Side-chain substitutions in a minibinder designed against the UPF0102 protein NLF92_03020

The starting design was a helical minibinder of 65 residues, modelled against the UPF0102 protein NLF92_03020 from Alteromonadaceae. All structures and effects on binding described here were computed, and none was measured.

Target sequence: MAQNNAQFAYARGLLVEQKVARYLQSKGLILVTQNFSAKCGEIDLVMRDKATWVFVEVKYRKKGSHGTALEQFTAQKRRKLTAAIYVFMAKYNLNPNHVEHRIDLVAIDGNKARWLTSI

Starting binder sequence: MPTLEEQLRAMRRGLKRRIGVDLSPEEVREIYGRFNPEYVDSGGAYPPALTPERLVELLAREMAQ

Computed backbone of the complex, before any changes:
Amino acid sequence: MAQNNAQFAYARGLLVEQKVARYLQSKGLILVTQNFSAKCGEIDLVMRDKATWVFVEVKYRKKGSHGTALEQFTAQKRRKLTAAIYVFMAKYNLNPNHVEHRIDLVAIDGNKARWLTSI
Amino acid sequence: MPTLEEQLRAMRRGLKRRIGVDLSPEEVREIYGRFNPEYVDSGGAYPPALTPERLVELLAREMAQ
């Protein structure tokens, strides 16, 4: 029997991210990359919505957990995500002052999903 | 005995069927290996601790909660 919560957390993270990516693709977004990592932070999904770059934070909370996934998106987490976005844009030669971009949150609370655009 | 590759393909199909996600072969291998390290490390010489079907069932249960 698998009894290591880290094993399940890893697998759950990948499965949830893939379900979110498929959901957003069904809404017309194009997946560019997953799990972009920089020393300053990480981006779960990088998508395109027409000409706009969409940086997606995916949060999962089991039913009955403390707080909602949105409440867990702290200011510190946002700062790390923003830093990683600027690393991504520099690496891909994107000027943040000239390129439309936004941060979206997709929060999974138990069986319910909420897509919060432009957070 | 199914080979490692056959086990990974079965797991990928099961995840698609039961959970609705089509993970890359590399992602499936990583998950399977975390639950079956000796089997993967040996290239399939040792029996897996968890079959693809059992892993898919456990993960489906986890996702439903």

The binder lay along a helix near the target's N-terminus. At one end, the backbones of binder I19 and G20 hydrogen-bonded to target K19 and R22, while binder loop residues V21 and L23 covered target L15 and Q18. The binder's second helix set E27, E30, I31, R34 and F35 against target Q7, F8, Y10, A11 and L14. Its fourth helix brought L58, L59, E62 and M63 to target F8, A11, R12, L15 and V16, with E62 forming salt bridges to target R12 and K62.

Each mutant was made from, and compared with, the best design up to that point, called the baseline. All substitutions were in the binder.

1. L23M + E27Q + R34F was predicted to impair binding. The mutant could not be placed reliably on the target, so its contacts were unknown. In the baseline, loop residue L23 had covered target L15 and Q18, E27 had touched target L14, and R34 had met target Q7 and Y10. No single substitution could be blamed.

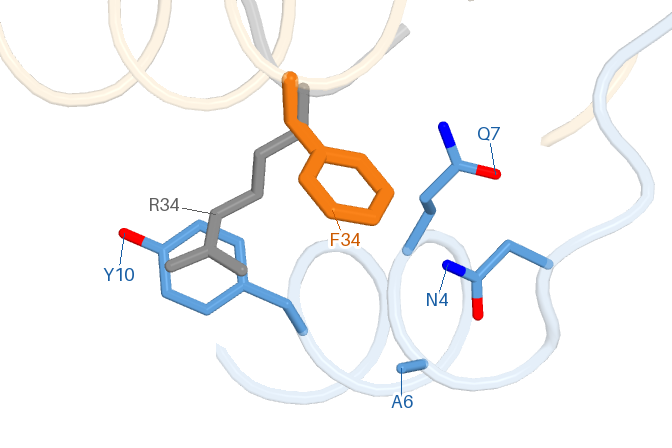
R34F near target Q7 and Y10, with the mutant laid onto the earlier pose; the old side chain is gray, the new one orange and target residues blue. Here and below, any dashes link polar atoms that lie close in one sampled model; the description keeps to bonds found in a majority of the models.

2. R34Q + F35M + R54M was also predicted to impair binding, and its position was uncertain. It removed two arginine charges and exchanged the ring beside target Q7 and F8 for a flexible chain. Binder R54 had only grazed target M1, making the second-helix substitutions the likelier cause.

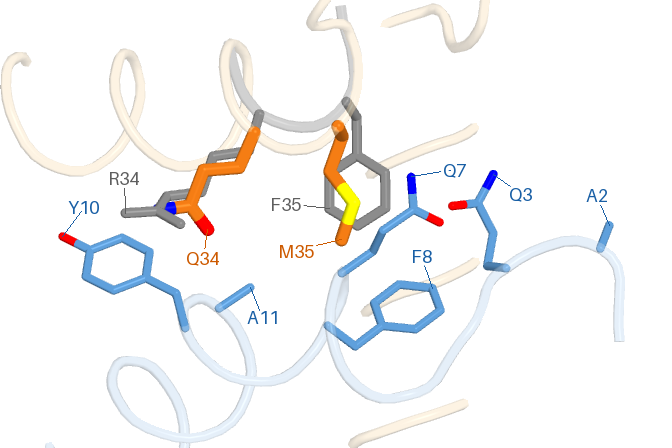
F35M and R34Q beside target Q7, F8, Y10 and A11.

3. R34I left predicted binding about unchanged. The binder, however, adopted a different pose. The arginine had rested against target Y10, with a backbone hydrogen bond to target Q7, whereas the isoleucine met target Y60 and I108. The result therefore did not show that isoleucine suited the original site, and the baseline was kept.

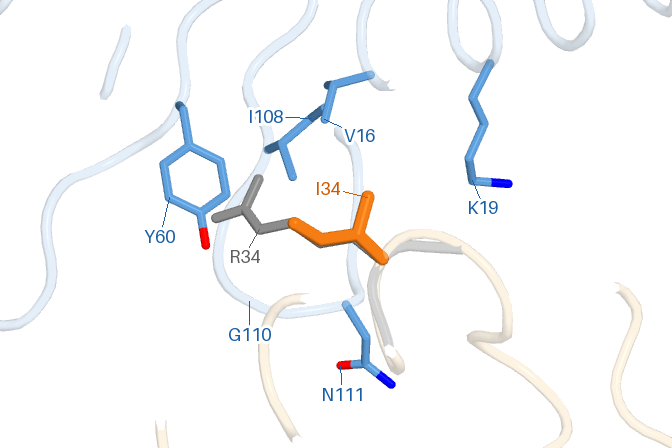
R34I with target Y60 and I108, the old binder laid onto the new pose.

4. For E27K + F35K, binding was predicted to be greatly impaired, and no dependable pose emerged. Lysines replaced the second-helix residues next to target L14 and F8. Charge in place of the F35 ring plausibly suited that nonpolar surface poorly, although the charge reversal at position 27 may have contributed.

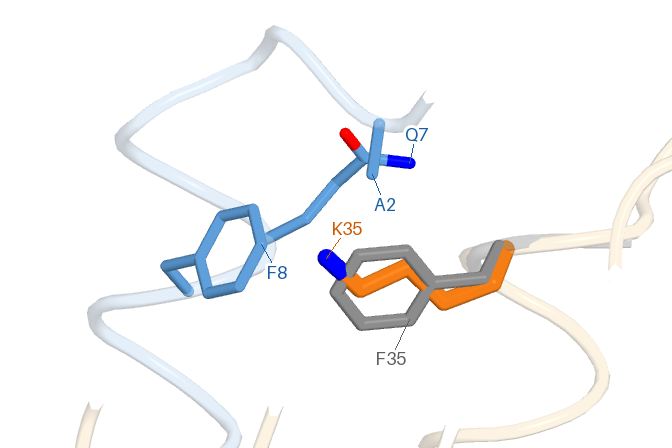
F35K near target Q7 and F8, with the mutant laid onto the earlier pose.

5. E30G + L58M + E62H made little difference to predicted binding and was not retained. Glycine lost most of the contact with target Y10, while methionine stayed against target F8. Histidine also touched F8, and replaced the salt bridges with packing and a hydrogen bond to target R12. The salt bridges thus seemed replaceable, unless gains and losses had cancelled.

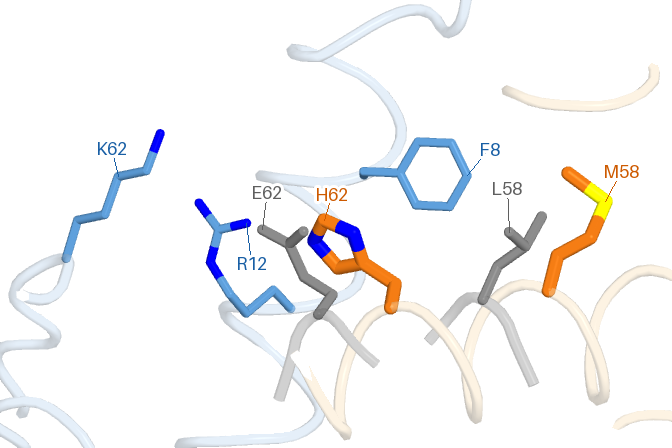
E62H and L58M with target F8, R12 and K62.

6. With E30D, predicted binding again stayed level, and the baseline stood. The shorter acid on the second helix remained against target Y10 and added a hydrogen bond to it. Such a bond may gain little where water can satisfy the same groups.

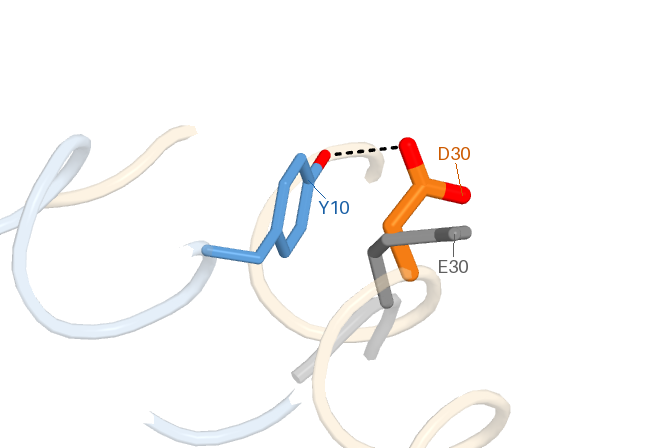
E30D beside target Y10.

7. E27Q was predicted to improve binding and became the baseline. Glutamine lay against target L14 just as glutamate had, so the contacts did not explain the gain. A neutral amide may be less costly than a carboxylate to shield from water beside a leucine. The result also suggested that L23M or R34F had caused the loss in the first mutant.

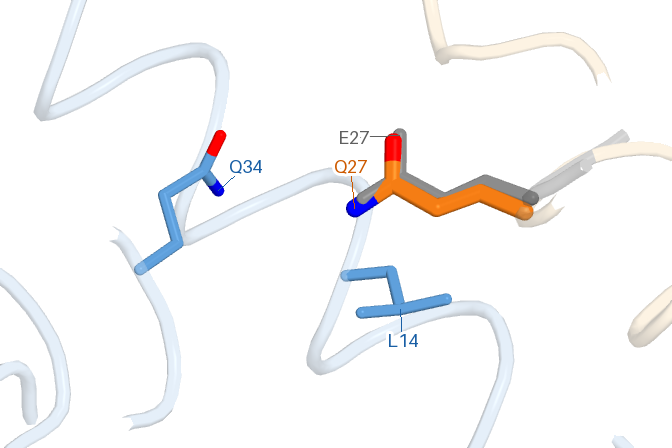
E27Q with target L14 and Q34.

8. L59W was predicted to impair binding severely, leaving the binder without a well-defined position. The leucine on the fourth helix had fitted against target F8 and A11. Tryptophan is also hydrophobic, but its rigid double ring was probably too large for that space.

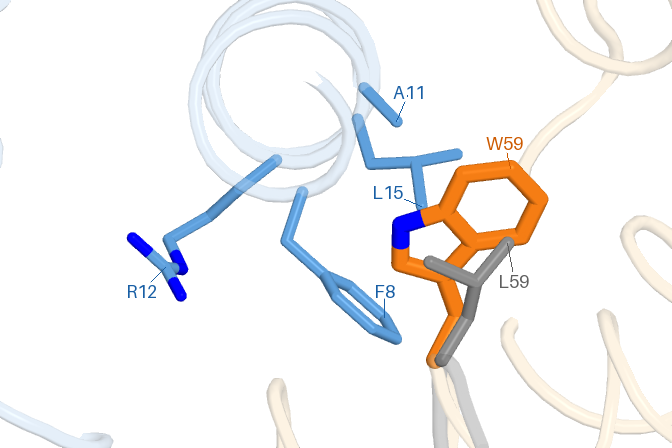
L59W among target F8, A11, R12 and L15.

9. The charge reversal E62R was predicted to impair binding. Contact with target F8 survived, but the salt bridge to target R12 gave way to two positive charges close together. Since histidine had been tolerated in the fifth mutant, repulsion was a likelier explanation than loss of the bridge alone.

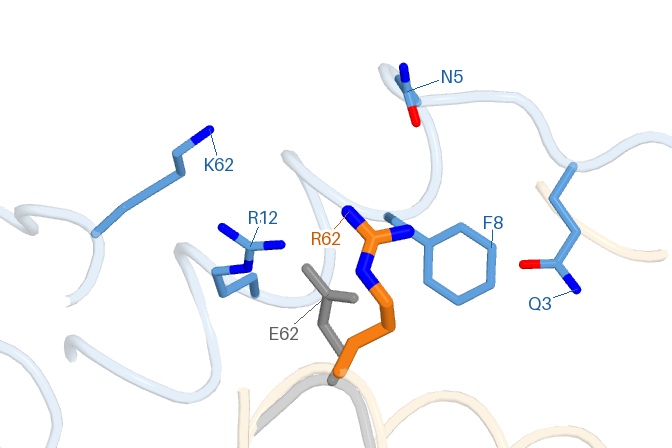
E62R with target F8, R12 and K62.

10. A large impairment of binding was predicted for D22N + R34A, which had no trustworthy pose. Binder loop residue D22 had only brushed target R22, whereas binder R34 had lain against target Y10. Alanine could not offer the same long surface to that ring, but loss of the acid near R22 may also have mattered.

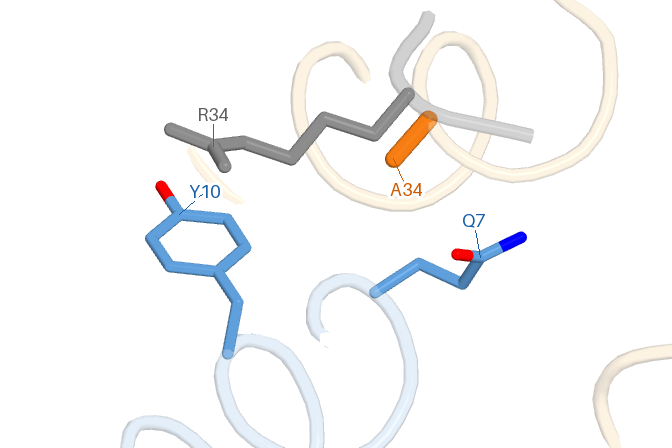
R34A beside target Q7 and Y10.

11. M63E was predicted to impair binding greatly, and the complex could not be modelled with confidence. The methionine on the fourth helix had spanned target R12, L15, V16 and K19. Although the basic residues might seem to invite an acid, the leucine and valine between them probably made a buried charge too costly.

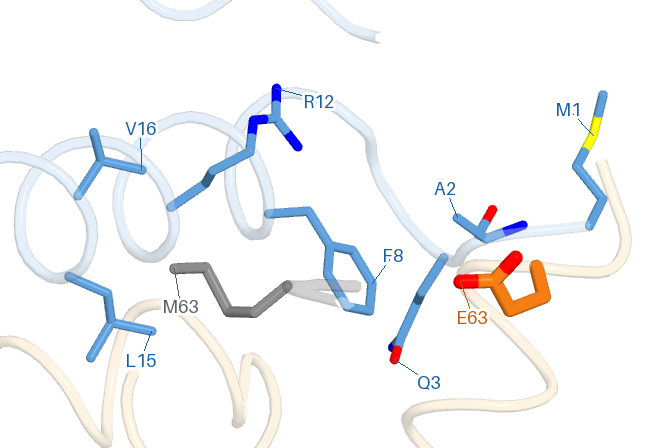
M63E near target R12, L15 and V16, with the mutant laid onto the earlier pose.

12. V21M + E30Q + L58I was predicted to impair binding, and the pose shifted. Binder residue 21 kept target L15 but left Q18 and K19 for A11, while Q30 and I58 kept their partners, target Y10 and F8. Binder L23 moved from target L15 and Q18 to L14, which binder I31 lost. New hydrogen bonds, from the binder D22 backbone to target Q18 and from binder Q27 to target N35, apparently did not compensate for the rearranged packing.

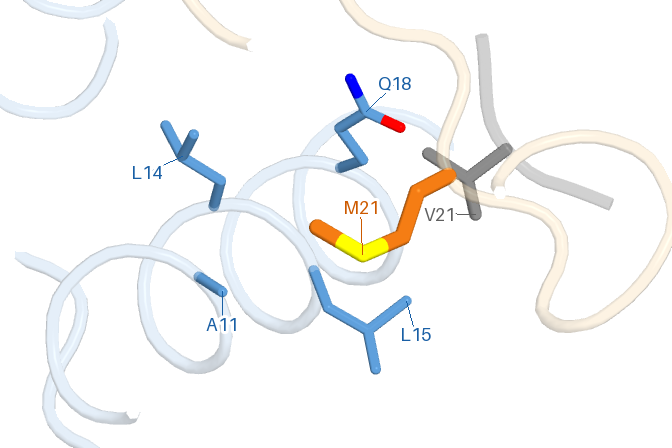
V21M with target A11, L14, L15 and Q18, the old binder laid onto the new pose.

13. I19V + I31V + L59V was predicted to impair binding heavily and gave no reliable placement. Each substitution shortened a hydrophobic side chain. Binder I19 had bonded to target K19 through its backbone, but I31 and L59 had both packed around target A11. Valines may have been too short to reach so small a residue.

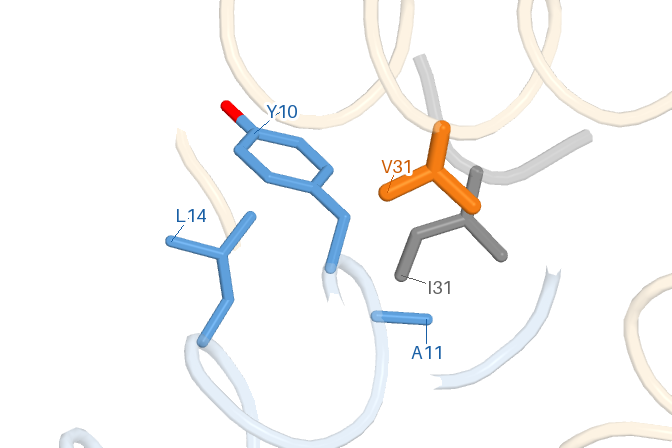
I31V facing target Y10, A11 and L14.

14. Binding was likewise predicted to be much impaired by V21R + L59A, whose pose was unresolved. Arginine put a positive charge into the loop that had covered target L15, Q18 and K19, and alanine removed most of the side chain facing target F8 and A11. Repulsion and a cavity were both plausible but could not be separated.

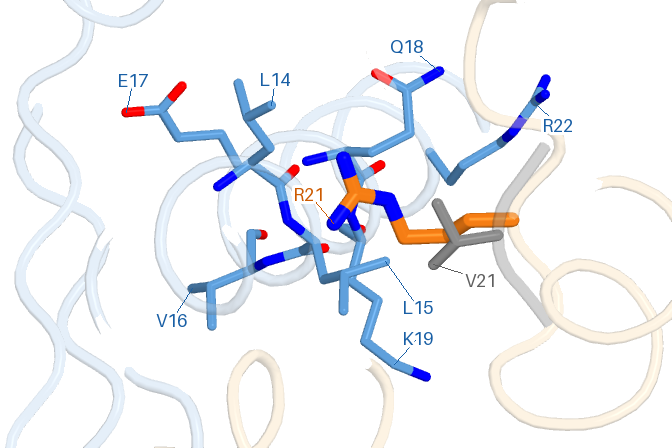
V21R near target L15, Q18, K19 and R22, with the mutant laid onto the earlier pose.

15. F35L was predicted to impair binding greatly. Leucine still touched target Q7 and F8, and binder L59 even gained contact with target L15, so the contacts alone did not account for the loss. The broad aromatic ring may have fitted against F8 in a way that leucine could not, consistent with the earlier mutants carrying methionine or lysine here.

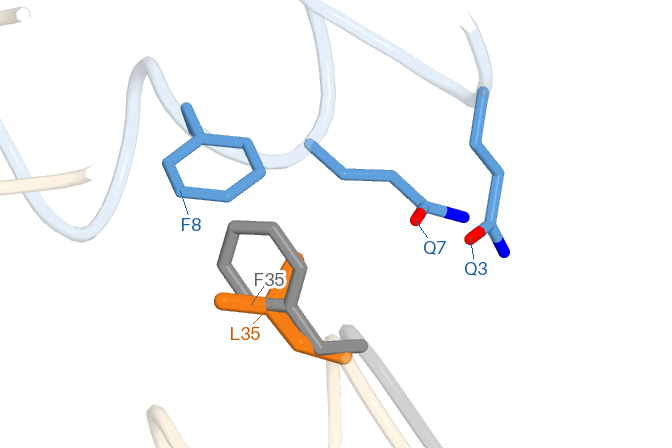
F35L beside target Q3, Q7 and F8.

16. M1Q + I19L + Q27E was predicted to impair binding. Binder residue 1 had no stable target contact in either form. At position 19, in the first helix, a backbone hydrogen bond to target K19 gave way to packing against target L15. Residue 27 stayed on target L14, but restoring its charge reversed an earlier gain and was the likeliest cause.

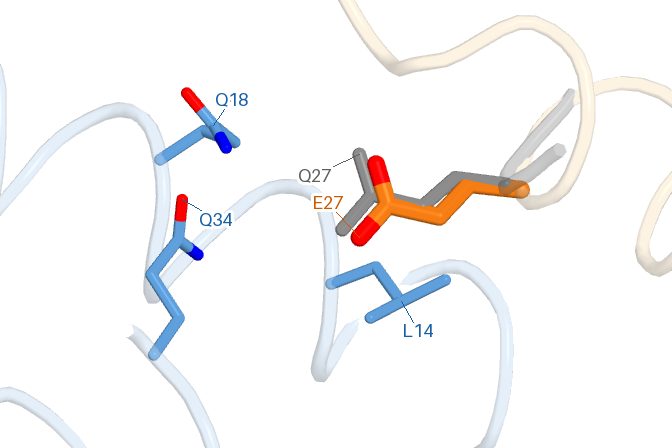
Q27E with target L14, Q18 and Q34.

17. For I31Y + R34K + L59K, the prediction was sharply impaired binding with no credible pose. Binder I31 had sat among target Y10, A11 and L14, R34 against Y10, and L59 against F8 and A11. A bulky tyrosine and a charged lysine flanking A11 seemed more disruptive than the conservative exchange at position 34, although none was tested alone.

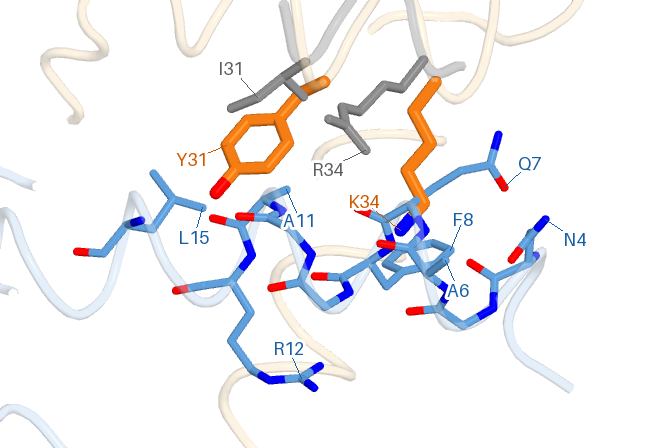
I31Y and R34K near target Q7, F8, Y10 and A11, with the mutant laid onto the earlier pose.

18. E62D + M63W was predicted to improve binding and was carried forward. Aspartate kept the salt bridge to target R12 and the contact with F8, and now also packed against R12. Tryptophan concentrated on target L15 and V16, where methionine had also reached R12 and K19, and binder V21 lost target K19. A larger nonpolar face over L15 and V16 could explain the gain, but neither substitution was isolated.

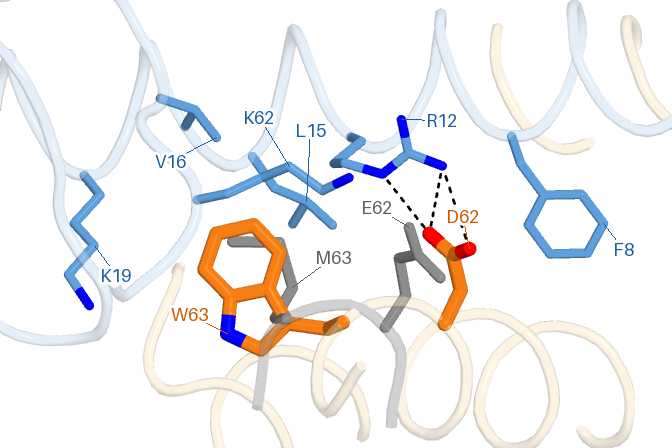
M63W and E62D with target F8, R12, L15, V16 and K19.

19. I19L + V21F + L23I was predicted to improve binding further and became the baseline. Leucine turned a marginal contact with target L15 into a full one, phenylalanine added target K19 to L15 and Q18, and isoleucine kept L15 and Q18 but gave up L14. The backbones of binder D22 and S24 gained hydrogen bonds to target R22 and Q18, respectively. Binder Q27 moved from target L14 to Q18, while binder I31 lost target Y10 and binder L59 lost target A11. Better seating of the loop probably outweighed these losses, though the credit belonged to the set.

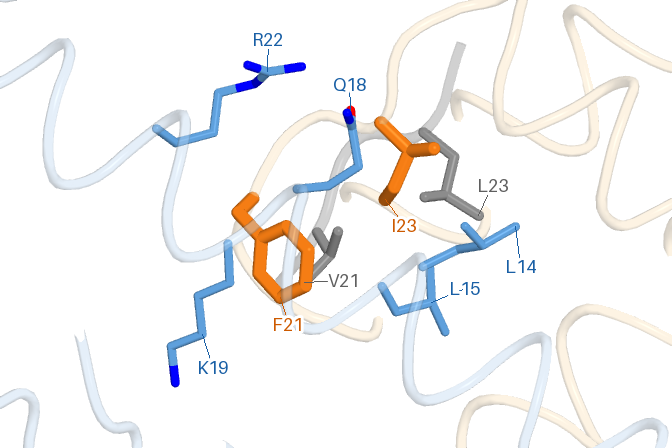
V21F and L23I with target L14, L15, Q18, K19 and R22.

This mutant was the best design overall, carrying I19L + V21F + L23I + E27Q + E62D + M63W. Its predicted binding was far better than that of the starting design, and its interface was modelled with confidence.

Final binder sequence: MPTLEEQLRAMRRGLKRRLGFDISPEQVREIYGRFNPEYVDSGGAYPPALTPERLVELLARDWAQ

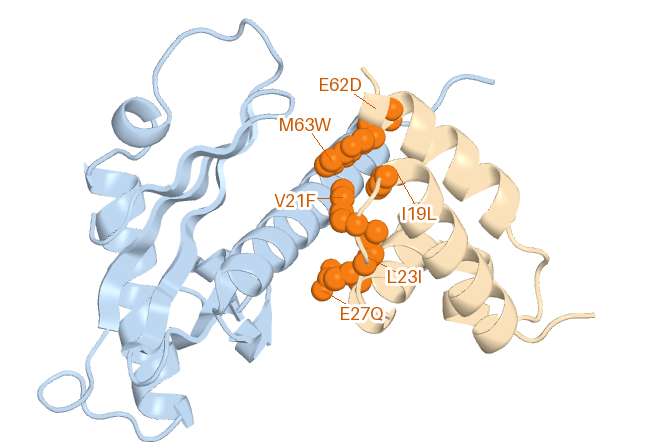
The final complex, with the target pale blue, the binder pale orange and side chains that differ from the start shown as orange spheres.

The predictions favored close hydrophobic coverage of the target helix, especially F8, A11, L15 and V16. Around target F8 and A11, they favored phenylalanine at binder position 35 and leucine at 59, with isoleucine retained at 31. Every mutant altering these positions fared worse, although only F35L and L59W were tested alone. Around target L15 and V16 there was room for larger rings: the best design had phenylalanine at 21 and tryptophan at 63, supported by aliphatic residues at 19 and 23 and by loop backbone hydrogen bonds to target Q18 and R22.

Among the polar positions, the predictions favored neutral glutamine over glutamate at binder position 27 and an acid over arginine at 62, facing target R12. Position 30 was comparatively tolerant, while arginine at 34 was best left beside target Q7 and Y10, since no mutant replacing it held the original pose with confidence. The changes to avoid were charge on the nonpolar patch, positive charge next to target R12, loss of the ring at binder position 35, and excess bulk or, less certainly, shortened side chains beside target A11.